The site on this DUF4286 domain-containing protein poses a mixed chemical problem. Its strands expose hydrophobic side chains, while the neighbouring loops present carboxylates, amides and backbone groups that are costly to bury without polar partners.

Target sequence: MFLYNVTTIVEDAAAERWLKWMEEVHIPQVMGTGKFVSHRLLRVLDSPNEGVTYCAQYVAAQMADYLDYQEKFAPALQADVNKHFENQFVAFRTLMEYID

Starting antibody Fv: VH: QVQLQQSGPRLVRPSQTLSLTCAISGDSVSSTSGVWSWIRQSPSRGLEWLGRTNYRNRWYNYYAVSVKSRITVNPDTSRNQFTLQLNSVTPEDTALYYCARIGGRIALRYFLQYWGQGTLVTVSS VL: QSALTQPASVSGSPGQSITISCTGTSSIVGILEHLSWYQQHPDKAPKVLLYDVKKPPSGVSSRFSGSKSGNTASLTISGLQAEDQADYHCSSFIEFATMVFGGGTKLTVL

This is the structural model for those sequences.
Amino acid sequence: MFLYNVTTIVEDAAAERWLKWMEEVHIPQVMGTGKFVSHRLLRVLDSPNEGVTYCAQYVAAQMADYLDYQEKFAPALQADVNKHFENQFVAFRTLMEYID
Amino acid sequence: QVQLQQSGPRLVRPSQTLSLTCAISGDSVSSTSGVWSWIRQSPSRGLEWLGRTNYRNRWYNYYAVSVKSRITVNPDTSRNQFTLQLNSVTPEDTALYYCARIGGRIALRYFLQYWGQGTLVTVSS
Amino acid sequence: QSALTQPASVSGSPGQSITISCTGTSSIVGILEHLSWYQQHPDKAPKVLLYDVKKPPSGVSSRFSGSKSGNTASLTISGLQAEDQADYHCSSFIEFATMVFGGGTKLTVL
């Protein structure tokens, strides 16, 4: 299994709206692709950076599901984040494999 | 208008500590939007990010893995400056050293807009 | 090995367009998302040309453009001029706290 982790730093003024939009709109859209079996949304405590830092984590059963997500769905979904929050966030992505 | 003025010795002996200072005008080292970095440049390795300091609710420091065991970056609010200390230097630490600050708020974009004038440090016996 | 790889040198003639590449390691997903380009003339500090792959800060000529495809970002300089002869560096802000630079590319204008 594979963990797709998206760490996002959001400006303080936008953080409440971003969190609500993530929970109500974006995460349902990502999960609705059928490429991930579960998700978590976390707030990073003691972040060194200005703003509010969140982690959205998505679990893919197979590498093929992740690769298909990145090819077919990620561009439009990421463009939609920019449409709503341009210049108010920065995101960093990490792909990890479960060892156990 | 942010300006960065560097100072420090240009010659350091092997095994000693390299110490450089970056004085800030036009901003505060404790500004919550400021990220204060040290970068070095050598012909063999090009530009190399060394580390940073920034203030939010406390001081945070992050260092490049290649130097993490030897480096300290220290803010000084009373003098409005920040320093680089690099311990146990060797001739491989010979480089042109720069201090720098990001150009905007962290959530907007990360790029180094303000740079010091550079300090060529030679490590030689 | 560096996380960002650039060619050591490129050359072009005045008036031509040239492209400088910056390839990111596949082990860091999204390494190009916050990729910046810097121009550095001899004895000068680097100056930012582009951030987030293709966005110019204020005052940067429209002759400099950026793009990405796969794990490779590209800086294109159109209408090459003698003063474009310089070193060009790509960099990325990776994770939430660290920064990396490519090895740099020397551009020679012939």

Residues are numbered sequentially along each chain. All structures and binding outcomes described here are predicted, and none has been measured. Each design is built on, and compared with, the current lead, initially the starting Fv.

## Heavy-chain Arg52 and Arg105

With tyrosine in place of heavy-chain Arg52 and phenylalanine in place of heavy-chain Arg105, predicted affinity falls. Arg52 hydrogen-bonds to target Asn49, and Arg105 forms a salt bridge with target Glu11. Losing these polar pairings may be responsible, but the design cannot be placed reliably and the two changes cannot be separated.

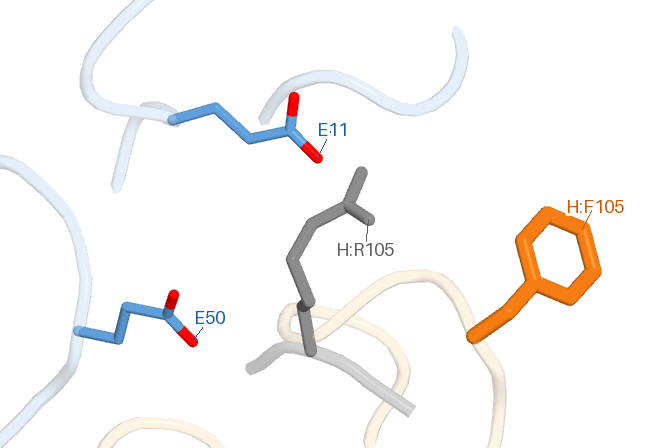
Phenylalanine (orange) in place of heavy-chain Arg105 (gray) is overlaid on the earlier pose beside target Glu11 and Glu50 (blue). Throughout, dashed lines are the polar contacts of just the one model drawn; the description keeps to bonds found in a majority of the models.

## Heavy-chain Asn54

Leucine in place of heavy-chain Asn54 is expected to hurt. The asparagine hydrogen-bonds to the backbone of target Pro48, which a leucine side chain cannot do. This is a plausible cause, although the design yields no dependable pose.

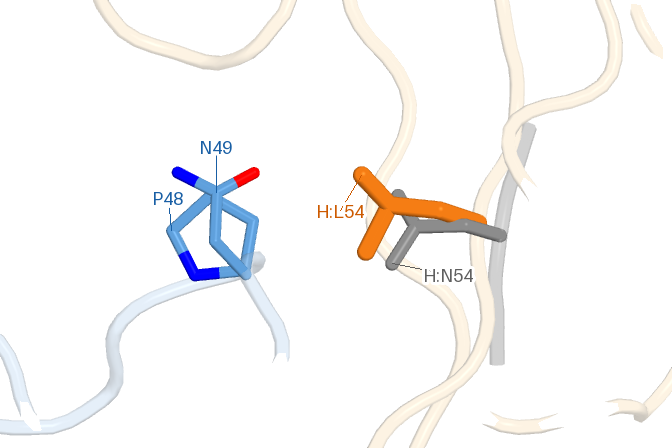
Leucine in place of heavy-chain Asn54 is overlaid on the earlier pose beside target Pro48 and Asn49.

## Heavy-chain Ile106 and light-chain Phe93

Leucine in place of heavy-chain Ile106, with tyrosine in place of light-chain Phe93, leaves predicted affinity about the same. Both aliphatic residues only graze the target. The tyrosine settles against target Phe92, as does light-chain Phe96, while light-chain Glu33 loses its packing against target Arg93.

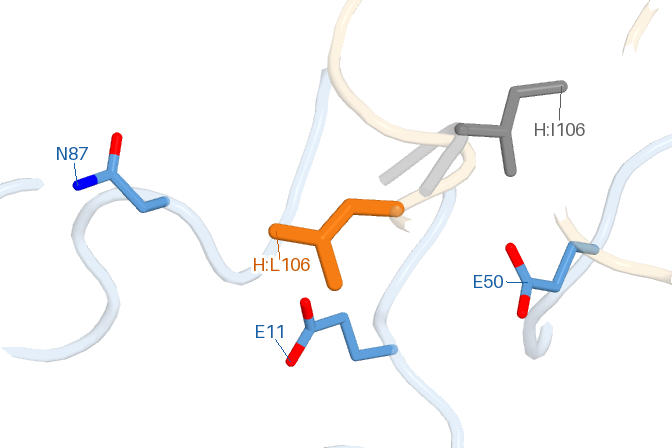
Leucine in place of heavy-chain Ile106 appears near target Glu11, Glu50 and Asn87, with the old binder overlaid on the new pose.

## Heavy-chain Arg109

The modelled interface holds steady with phenylalanine in place of heavy-chain Arg109. A hydrogen bond to target Asn87 gives way to packing against target Asn49, apparently an even exchange.

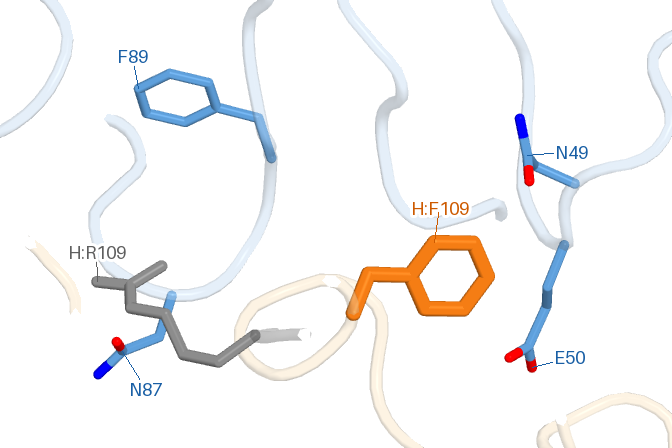
Phenylalanine in place of heavy-chain Arg109 is shown with target Asn49, Glu50, Asn87 and Phe89.

## Light-chain Glu95

Tryptophan in place of light-chain Glu95 makes little difference to the modelled interaction. Despite its size, the indole merely brushes target Phe92, as the glutamate does. Light-chain Phe96 gains contact with that ring, without evident benefit.

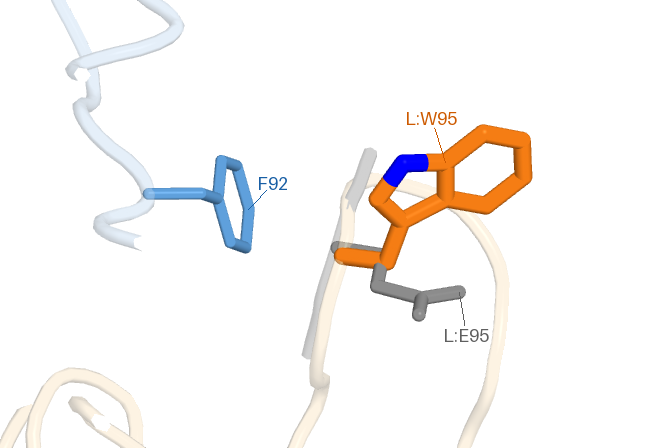
Tryptophan in place of light-chain Glu95 is shown with target Phe92.

## Heavy-chain Ile106 and light-chain Phe96

With histidine in place of heavy-chain Ile106 and isoleucine in place of light-chain Phe96, predicted affinity hardly moves. Position 106 remains marginal. Position 96 gives up packing against target Thr7 and Pro48, but its backbone gains a hydrogen bond to target Asn49, which may compensate.

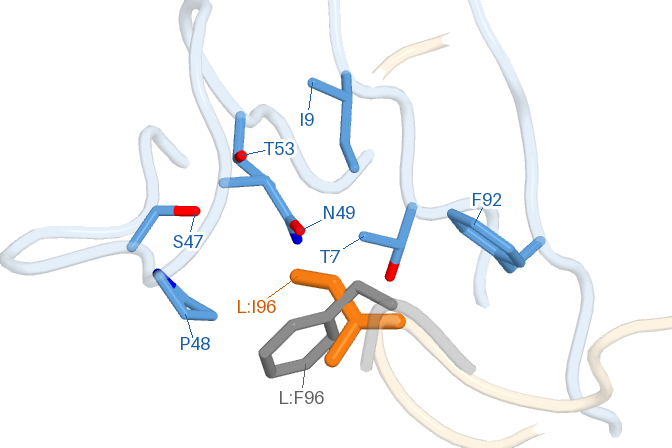
Isoleucine in place of light-chain Phe96 appears among target residues including Thr7, Pro48 and Asn49.

## Heavy-chain Ile106 and light-chain Val29

Tyrosine in place of heavy-chain Ile106, with tryptophan in place of light-chain Val29, is expected neither to help nor to hurt. The tyrosine finds no lasting partner, whereas the tryptophan lies against target Tyr66, Thr94 and Leu95, a region the valine scarcely reaches. Covering more surface need not improve a design.

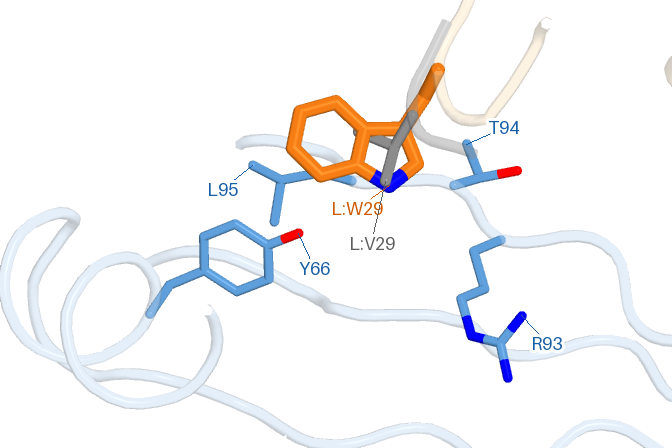
Tryptophan in place of light-chain Val29 is shown with target Tyr66, Arg93, Thr94 and Leu95.

## Light-chain His34 and Phe93

Tyrosines in place of light-chain His34 and Phe93 leave the modelled interaction essentially unchanged. Tyr34 reproduces the histidine's hydrogen bond to the backbone of target Ala91 and its packing against target Val90 and Phe92. Tyr93 also meets Phe92, and light-chain Lys55 bonds to target Asn87, but light-chain Glu33 loses its salt bridge and packing with target Arg93, perhaps cancelling these gains.

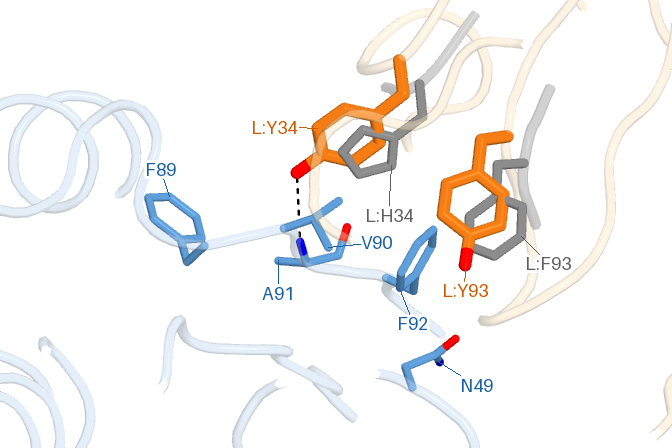
Tyrosines in place of light-chain His34 and Phe93 appear with target Asn49 and Phe89 through Phe92.

## Light-chain Glu33

Predicted affinity stays level with tyrosine in place of light-chain Glu33. Packing against target Arg93 survives while the salt bridge disappears, suggesting that this charge pair is dispensable. The starting Fv remains the current lead.

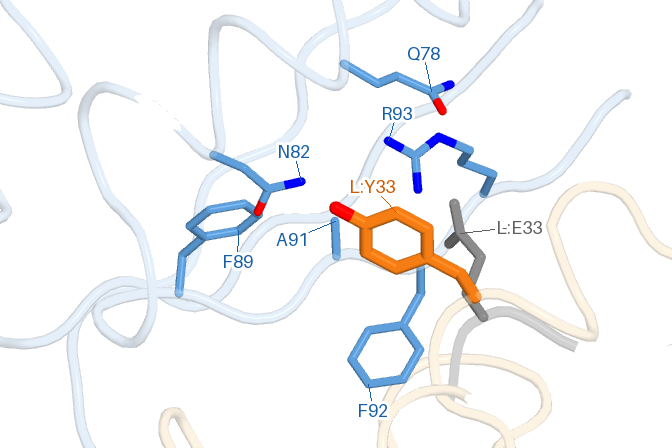
Tyrosine in place of light-chain Glu33 appears among target residues including Ala91, Phe92 and Arg93.

## Heavy-chain Leu108

With histidine in place of heavy-chain Leu108, the modelled interface improves. Leucine only skims target Glu11 and Asn87, whereas histidine rests against Asn87, whose amide probably suits a polar ring better. Heavy-chain Arg105 gains packing against target Glu11 and Glu50, and heavy-chain Ala107 against target Ile9, although some contact with target Phe92 and Arg93 is lost. This design becomes the current lead.

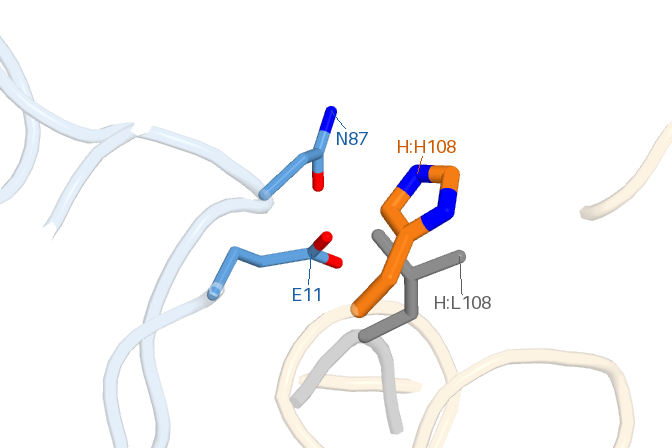
Histidine in place of heavy-chain Leu108 is shown with target Glu11 and Asn87.

## Heavy-chain Arg56 and light-chain Ala97

Lysine in place of heavy-chain Arg56, together with tyrosine in place of light-chain Ala97, makes the modelled interaction stronger. Lysine keeps hydrogen bonds to the backbone of target Ser47 and Asn49 but not Gly51. The tyrosine lies against Asn49, where alanine has no consistent contact, and heavy-chain Arg52 loses its bond to that residue. The new aromatic packing may outweigh the losses, but neither change is tested alone. Both are carried forward.

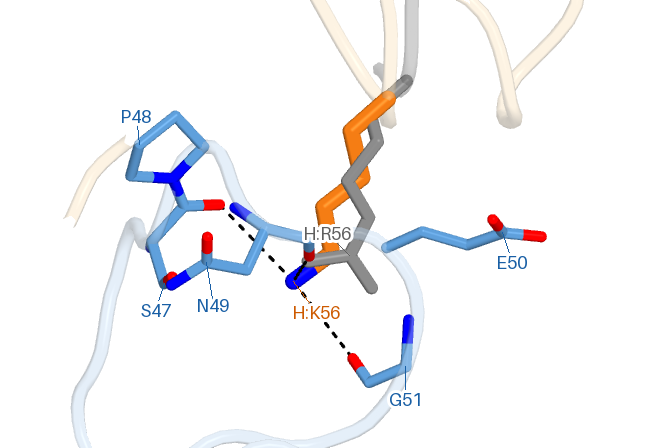
Lysine in place of heavy-chain Arg56 is shown with target Ser47 through Gly51.

## Light-chain Glu95 revisited

With asparagine in place of light-chain Glu95, predicted affinity falls sharply. In the current lead, the glutamate hydrogen-bonds to target Thr7 and leans on target Phe92. The shorter asparagine loses the bond and hardly reaches the ring. Tryptophan is tolerated in the starting Fv, where these contacts are undeveloped, so the position's importance probably depends on its surroundings. Glutamate stays.

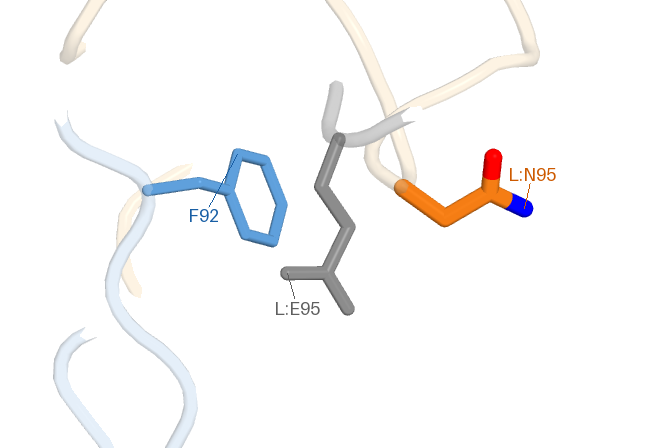
Asparagine in place of light-chain Glu95 appears near target Phe92, with the old binder overlaid on the new pose.

## Light-chain Ile28

Aspartate in place of light-chain Ile28 is expected to help, and joins the current lead. Neither residue keeps contact with the target, so direct interactions do not explain the result. Light-chain Val29 and Glu33 gain packing against target Thr94 and Phe92, respectively, which may reflect a repositioned CDR-L1 loop.

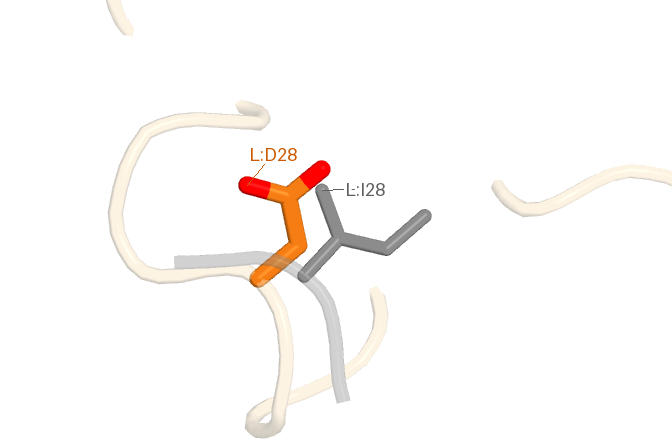
Aspartate in place of light-chain Ile28 is shown with no target residue near enough to draw.

## Heavy-chain Tyr60

With histidine in place of heavy-chain Tyr60, predicted affinity rises. The smaller ring still sits against target Asp46 and Pro48, but gives up a hydrogen bond to Asp46 and contact with target Ser47. Heavy-chain Lys56 gains packing against Pro48 and trades its bond to the Ser47 backbone for one to target Gly51, while heavy-chain Arg105 forms a salt bridge with target Glu11. The benefit may come from these rearrangements, and the change is kept.

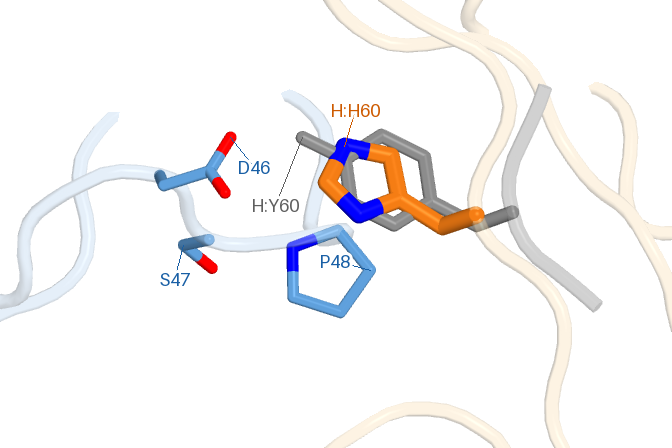
Histidine in place of heavy-chain Tyr60 is shown with target Asp46, Ser47 and Pro48.

## Heavy-chain Tyr110

With glutamine in place of heavy-chain Tyr110, the modelled interface deteriorates severely. Tyrosine covers target Val90 and Phe92, whereas glutamine only grazes Val90. A flexible amide is probably a poor substitute for a ring on this hydrophobic patch. Heavy-chain Arg105 and His108 also lose their polar links to target Glu11 and Asn87, and the change is dropped.

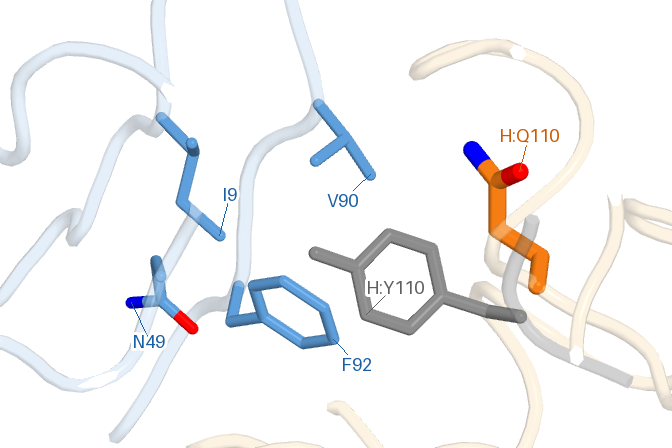
Glutamine in place of heavy-chain Tyr110 is shown with target Ile9, Asn49, Val90 and Phe92.

## Light-chain His34

Asparagine in place of light-chain His34 makes the modelled interaction much weaker, so histidine stays. The contacts do not explain this, since both residues bond to the backbone of target Ala91 and touch target Phe92. The tolerance of tyrosine, albeit in a paired change, hints that a ring matters here.

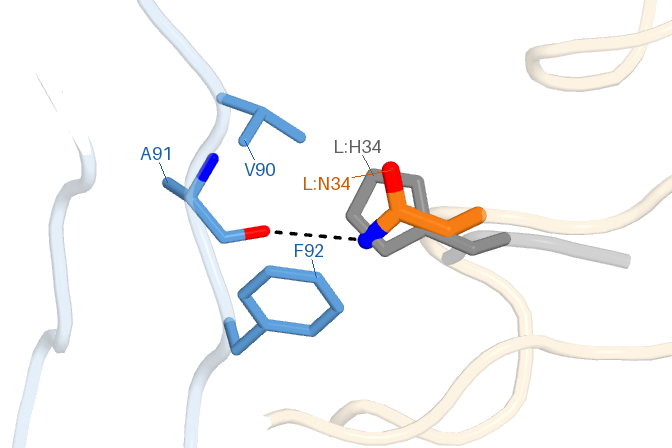
Asparagine in place of light-chain His34 is shown with target Val90, Ala91 and Phe92.

## What the site asks of a binder

The best design overall carries heavy-chain Lys56, His60 and His108 with light-chain Asp28 and Tyr97. Its interface is confidently modelled, and its predicted affinity is far above that of the starting Fv.

Its sequence: VH: QVQLQQSGPRLVRPSQTLSLTCAISGDSVSSTSGVWSWIRQSPSRGLEWLGRTNYKNRWHNYYAVSVKSRITVNPDTSRNQFTLQLNSVTPEDTALYYCARIGGRIAHRYFLQYWGQGTLVTVSS VL: QSALTQPASVSGSPGQSITISCTGTSSDVGILEHLSWYQQHPDKAPKVLLYDVKKPPSGVSSRFSGSKSGNTASLTISGLQAEDQADYHCSSFIEFYTMVFGGGTKLTVL

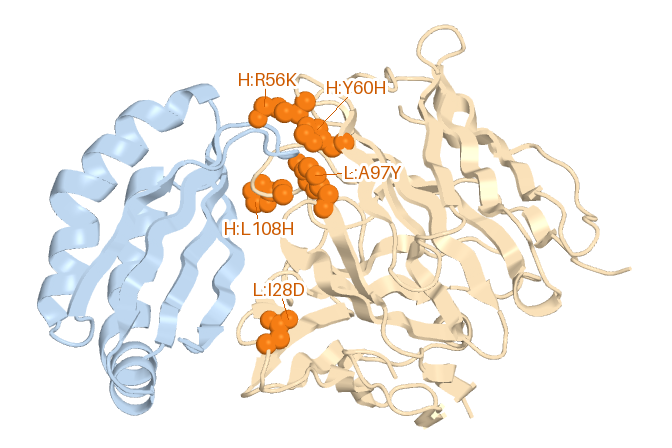
The final complex shows the target in pale blue and the binder in pale orange, with side chains that differ from the start as orange spheres.

On the target's strands, the predictions favor aromatic cover for Val90 and Phe92, supplied by heavy-chain Tyr110 and by a ring at light-chain 34 that also hydrogen-bonds to the target backbone. In the later designs they also favor light-chain Glu95, long enough to reach target Thr7.

Along the target's loops, they favor polar partners: heavy-chain Asn54 and Lys56 for the backbone, heavy-chain Arg58 and Arg105 for target Asp46 and Glu11, and histidines at heavy-chain 60 and 108 beside target Pro48 and Asn87. Light-chain Tyr97 is supported only jointly with heavy-chain Lys56, and light-chain Asp28 appears to act indirectly. The predictions argue against leucine at heavy-chain 54, against making heavy-chain 52 and 105 both aromatic, and most strongly against shortening light-chain Glu95 to asparagine or exchanging the rings at heavy-chain 110 and light-chain 34 for amides.